A glutamate sits on an exposed strand of the peptidase S1 domain-containing protein from Thermococcus chitonophagus, offering a binder both a charged side chain and a backbone open to hydrogen bonding. Here the binder is an antibody Fv.

The target sequence: MIGKRYSAEQPIGGRVYKVGRTTGETYGSIINKCVTLVVEYRKEEQLKYGYPPVAYFYCQMEANYYAADGDSGAPVFYSYRNVAAELYGIHVGVTKTGSSIYSPIDGIEKDLRITLDITGG

The starting design: VH: EVQLVQSGPEVKKPGASIKVSCRASGYTFDVYNITWVRQAPGQGLEWMGWISIHSGASNSAQKFQGRVTMTTDTSTSTAYMEVRSLRSDDTAVYYCARRDSGPLPEGLKEYWGQGTLVTVSS VL: DIVMTQSPLSLPVTLGQPASISCRSSRGSPYENSPVGYNWFQQRPGQSPRRLIHNASNRDSGVPDRFSGSGSRTDFTLKISRVEAEDVGVYYCMQSQDVPYTFGQGTKVEIK

All structures and binding effects described here are computed, and experiments would be needed to confirm them. Numbering runs sequentially along each chain. Antibody residues are marked VH or VL, and unmarked residues belong to the target.

That glutamate is E25. At the start, the VH loops cover R21 to G28 and reach N64 to Y66, while VL gathers around D69 and also meets R21 and T22.

What happens with VH D30→E, in CDR-H1? The design underperforms the start in silico by a wide margin, and no reliable binding pose emerges. The aspartate has no lasting contact with the target, so the contacts don't explain why one extra methylene costs so much.

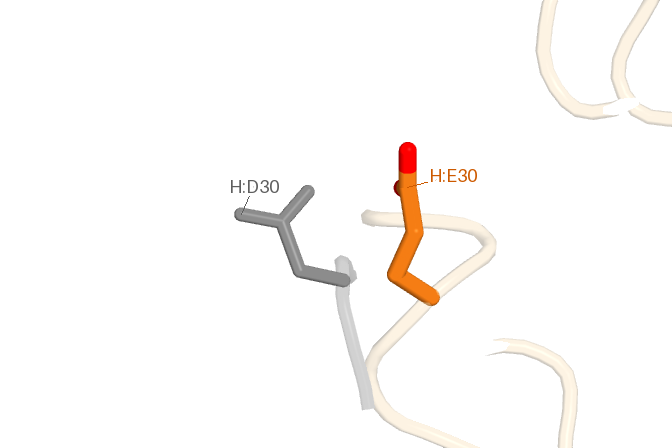
VH D30→E laid onto the earlier pose, with the old side chain gray and the new one orange; target residues, blue in other close-ups, are too distant to draw. These views use one predicted model apiece and draw its polar contacts as dashes; the text goes by what most predictions agree on, which may be fewer bonds.

How about VH F29→S, VH H54→Y and VL P30→R together? This design outperforms the start in silico and becomes the running best. In CDR-L1, the proline only grazes the target, whereas the arginine forms a salt bridge with E45 and hydrogen bonds with S72 and, through its backbone, D69. That acidic neighborhood may offset the nearby positive charge of R42.

In CDR-H2, VH Y54 gives up the histidine's contacts with Y17 and E25, lying against R81 and N82 and still hydrogen bonding to the latter. VH S29 just brushes Y27, where the phenylalanine had no stable contact. No one mutation can be credited.

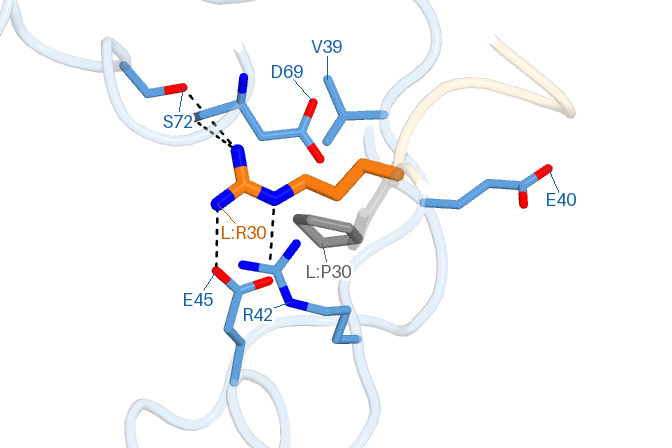
VL P30→R with target residues R42, E45, D69 and S72.

What does VH P103→M do in CDR-H3? It underperforms the running best in silico. Methionine keeps the proline's packing against Y27 and adds G28 and N64, but polar contacts with N82, E44 and S72 disappear elsewhere. Proline's stiffening of the loop may be worth more than the extra packing.

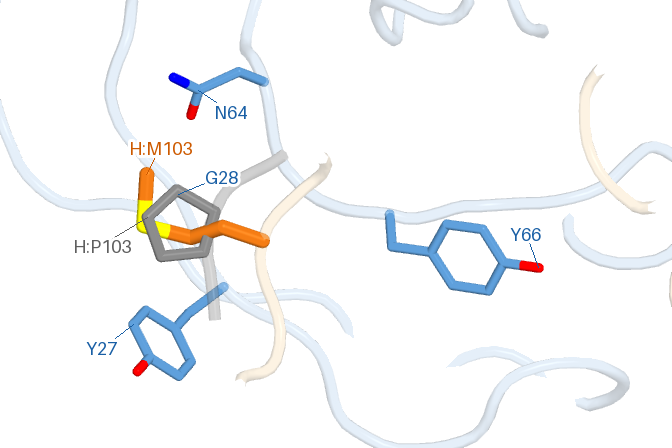
VH P103→M with target residues Y27, G28, N64 and Y66.

What if VH N33→H, VH W50→K and VL Q97→G are combined? In silico, the design underperforms heavily and cannot be placed on the target with confidence. All three original residues hydrogen bond to target backbone: VH N33 at T23 and E25, VH W50 at R21 and T22, and VL Q97 at D69 and G70. Disturbing that network is a plausible cause, though the blame cannot be divided here.

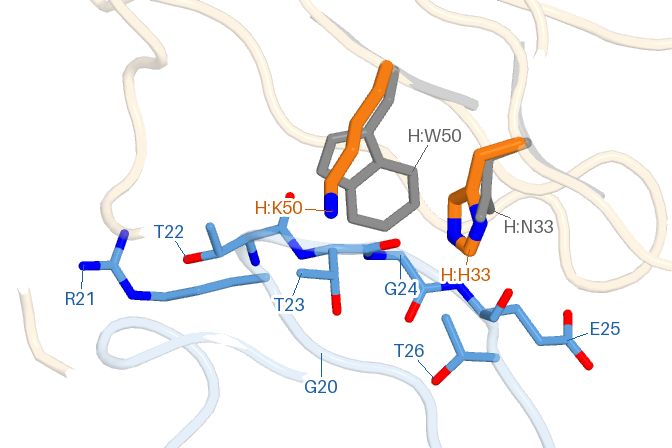
VH W50→K and VH N33→H laid onto the earlier pose, beside target residues G20 to T26.

And VH W50→T on its own, in CDR-H2? This also falls far short, underperforming in silico with no dependable pose. Besides hydrogen bonding, the tryptophan rests against R21, T22 and G24. Glycine leaves backbone exposed for a broad, flat ring to cover, and threonine is probably too small for the job.

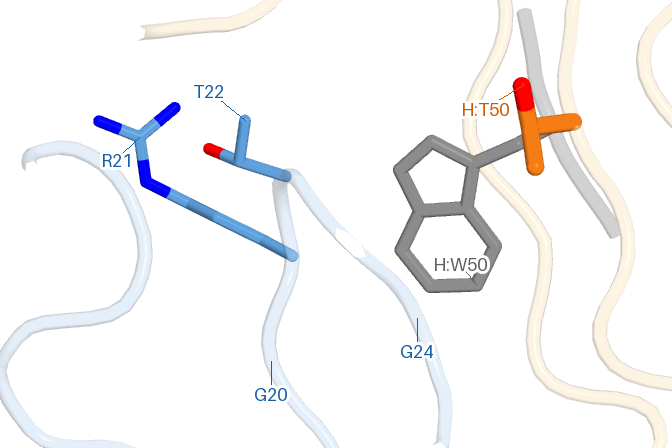
VH W50→T with target residues G20, R21, T22 and G24.

How does VH Y54→K fare in the same loop? It draws level with the running best in silico, so tyrosine stays. Lysine trades packing on R81 and hydrogen bonds with N82 for a salt bridge with E25 and a hydrogen bond to S79, while VL loses links to E44 and S72. The gains and losses appear to cancel.

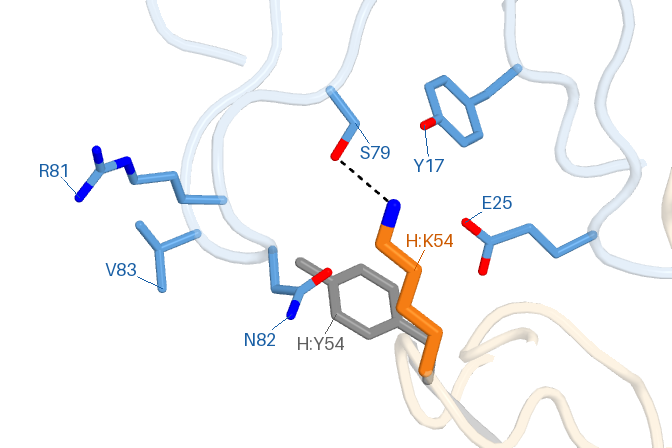
VH Y54→K with target residues E25, S79, R81 and N82.

What comes of VH V31→R, in CDR-H1? The mutation outperforms the running best in silico and is carried forward. Valine simply leans on E25 and Y27. Arginine keeps Y27, reaches Y17, hydrogen bonds to S79 and forms a salt bridge with E25. Its long stem and charged tip seem well matched to an acid flanked by aromatic rings, even though VH N33 and VH Y54 shed some contacts.

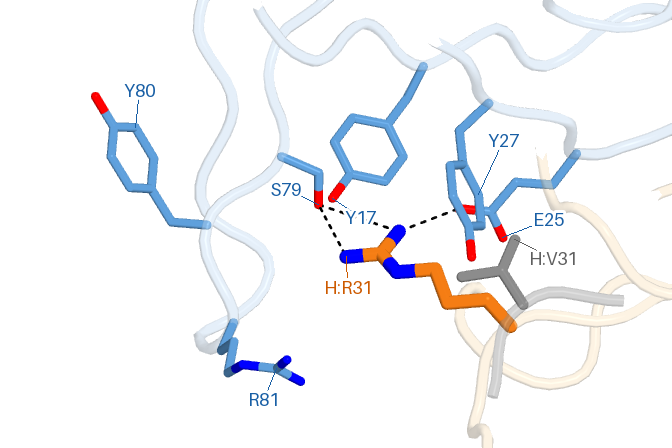
VH V31→R with target residues Y17, E25, Y27 and S79.

Does VL R30→K, one positive charge for another, make a difference? The two designs perform about equally in silico, and arginine is retained. Lysine packs against E45 without the salt bridge, keeps the backbone hydrogen bond to D69 and adds one to S72. It also avoids the close approach to R42, which may balance the loss.

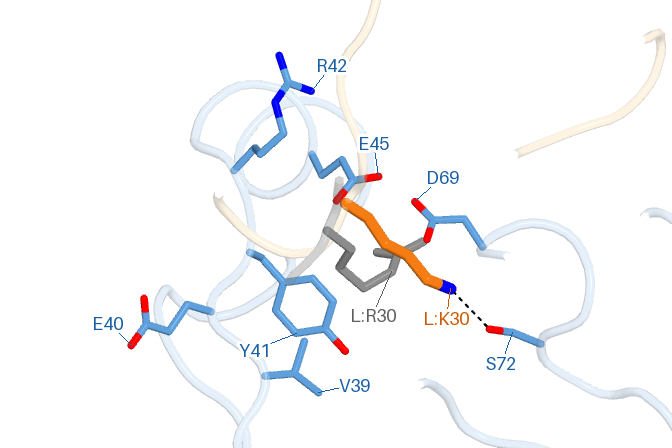
VL R30→K with target residues R42, E45, D69 and S72.

What about VL A56→V, in CDR-L2? It outperforms in silico, giving a new running best. Neither alanine nor valine holds a contact with the target, so the effect is presumably indirect. The changes appear in CDR-L1, where VL R30 now packs against R42, VL Y31 against K96 and VL P35 against G98, while hydrogen bonds to D69 and a contact with G93 are lost. The bulkier valine may nudge that loop into a different position.

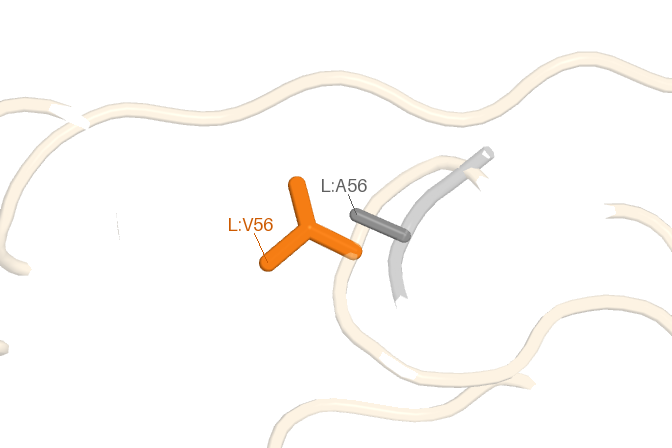
VL A56→V, with no target residue near enough to draw.

Where do VH R31→V, VH S101→T and VL Q97→R lead? The combination underperforms the running best in silico by a large margin. VH V31 still packs near the tyrosines but forfeits the E25 salt bridge and the S79 hydrogen bond. VH T101 preserves serine's hydrogen bonds to E25 and Y27, and VL R97 gains a salt bridge with D69, which glutamine had packed against. Elsewhere, VH R99 lets go of the T23 backbone. Losing VH R31 probably contributes, but may not account for the whole drop.

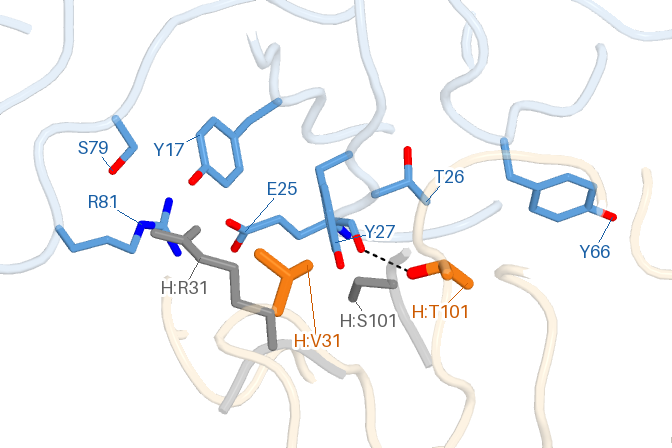
VH R31→V and VH S101→T with target residues Y17, E25, T26, Y27 and S79.

What is the effect of VH S55→P, VH L108→S and VL Y31→L? This design strongly underperforms in silico. VH P55 finds V19, where serine only skimmed E25, but VH S108 abandons leucine's packing on Y66. VL L31 touches V94 and T95 yet cannot reproduce tyrosine's hydrogen bonds to the V38 and V94 backbone. Hydrogen bonds from VH S52 to E25 and VH L104 to N64 also vanish, so the damage may be spread over several loops.

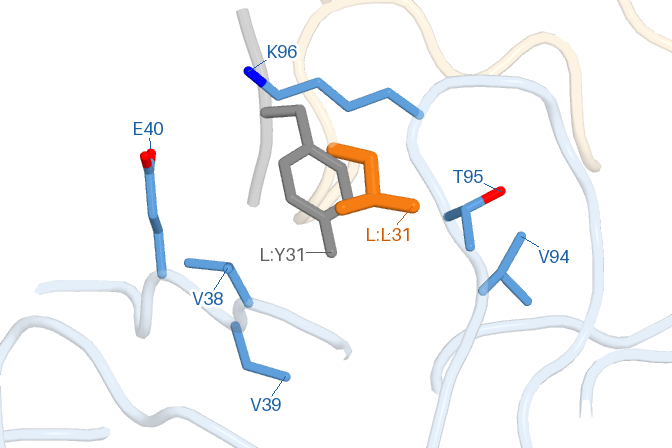
VL Y31→L with target residues V38, E40, V94, T95 and K96.

How do three acidic mutations, VH N59→E, VL Y31→D and VL P35→D, play out? They underperform severely in silico, leaving no trustworthy pose. In the running best, VH N59 hydrogen bonds to the R21 backbone, VL Y31 lies against E40, T95 and K96, and VL P35 meets K96 and G98. Aspartates would likely sacrifice that packing and bring negative charge near E40, though the individual effects are unresolved.

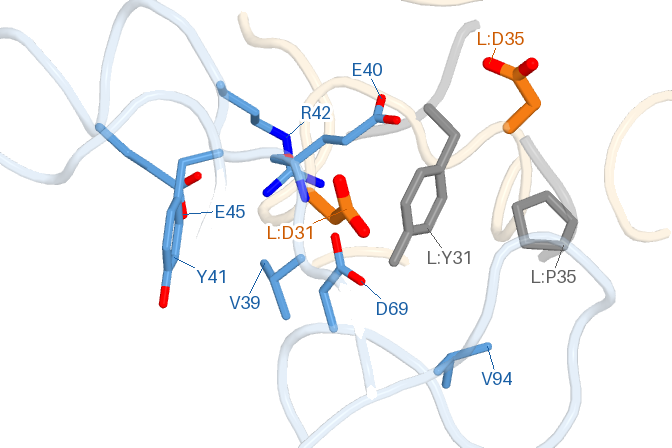
VL Y31→D and VL P35→D laid onto the earlier pose, near target residues E40, R42, E45, D69 and V94.

What does VH W50→T do in the current running best? It underperforms in silico, though less drastically than before. A pose is predicted this time, and in it threonine makes no lasting contact, leaving the tryptophan's interactions with R21, T22 and G24 unreplaced. The mutations gained in between may cushion the loss.

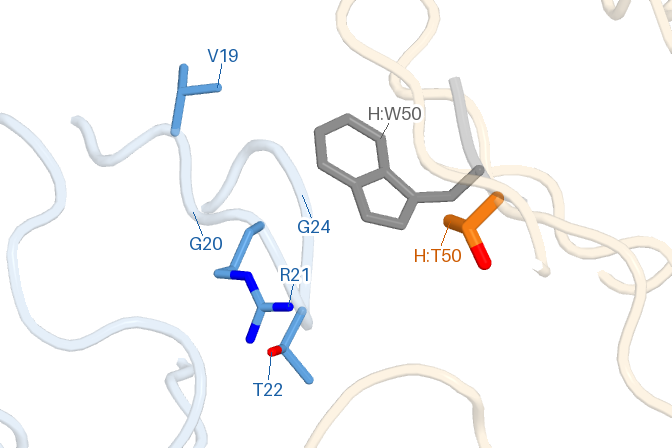
VH W50→T with target residues V19, G20, R21, T22 and G24.

Does lengthening an amide with VH N59→Q, in CDR-H2, change anything? Yes, the design underperforms in silico. Asparagine's hydrogen bond to the R21 backbone gives way to a glancing contact, suggesting that reach matters as much as chemistry here. CDR-L1 contacts also shift, with packing lost at R42, K96 and G98.

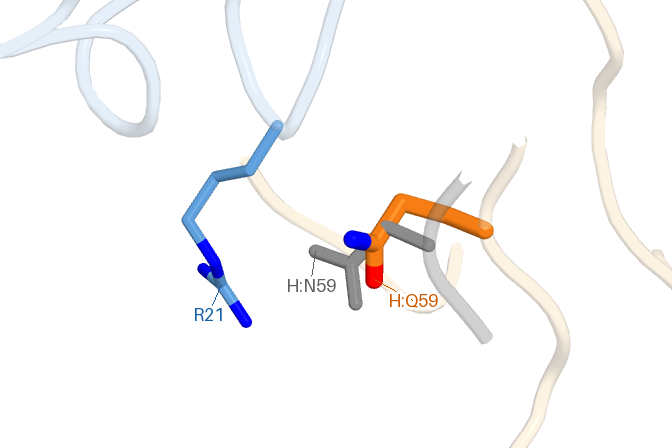
VH N59→Q with target residue R21.

And VH R31→A? Alanine underperforms arginine in silico, so the running best stands. It touches E25 but loses the salt bridge, the S79 hydrogen bond and the packing against Y17 and Y27. A new salt bridge between VH D30 and R15 apparently does not compensate. Like valine, alanine seems to lack the length and charge that suit this spot.

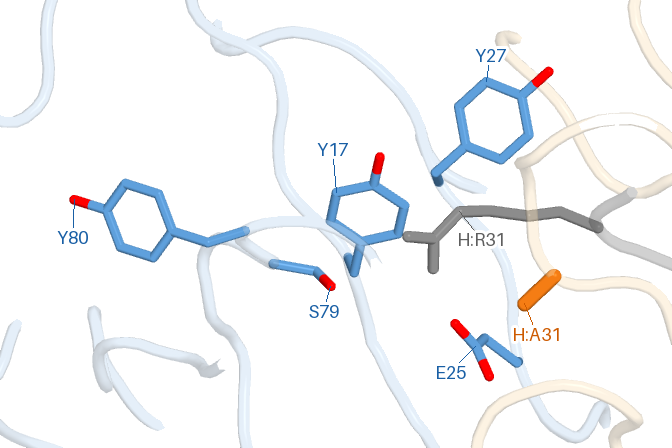
VH R31→A with target residues Y17, E25, Y27 and S79.

The overall best design carries VH F29→S, VH V31→R, VH H54→Y, VL P30→R and VL A56→V. It far outperforms the start in silico, and its interface is predicted with confidence.

Its sequence: VH: EVQLVQSGPEVKKPGASIKVSCRASGYTSDRYNITWVRQAPGQGLEWMGWISIYSGASNSAQKFQGRVTMTTDTSTSTAYMEVRSLRSDDTAVYYCARRDSGPLPEGLKEYWGQGTLVTVSS VL: DIVMTQSPLSLPVTLGQPASISCRSSRGSRYENSPVGYNWFQQRPGQSPRRLIHNVSNRDSGVPDRFSGSGSRTDFTLKISRVEAEDVGVYYCMQSQDVPYTFGQGTKVEIK

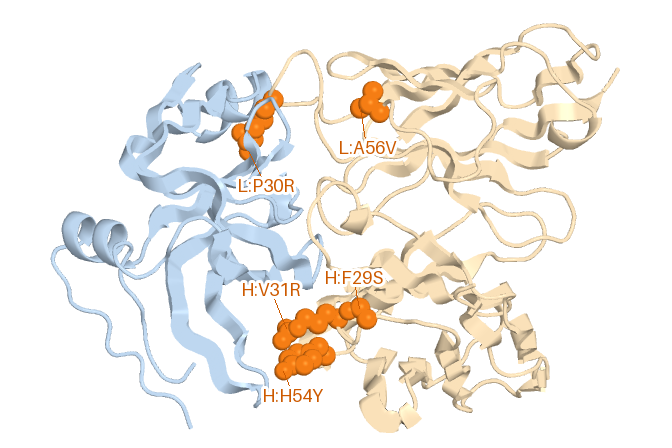
The whole final complex, with the target pale blue, the binder pale orange and the side chains that differ from the start as orange spheres.

So what does this target want from a binder? The predictions favor a long, positive side chain at VH 31 to pair with E25 beside Y17 and Y27, tryptophan at VH 50 to cover R21 to G24, and the short amide of asparagine at VH 59. Much of the modelled interface rests on hydrogen bonds to target backbone, including those from VH N33, VH S101, VH L104 and VL Q97. Tyrosine at VL 31 and leucine at VH 108 also look worth keeping, though they were changed only alongside other mutations.

There is more freedom at VL 30, where arginine and lysine serve similarly near E45 and D69, and at VH 54, which accepts tyrosine or lysine. Valine is favored at VL 56 despite lying off the interface. The predictions argue against shrinking VH 31 or VH 50, swapping VH P103 for methionine, and adding several acidic residues at once. Even a single extra methylene is disfavored at VH D30 and VH N59.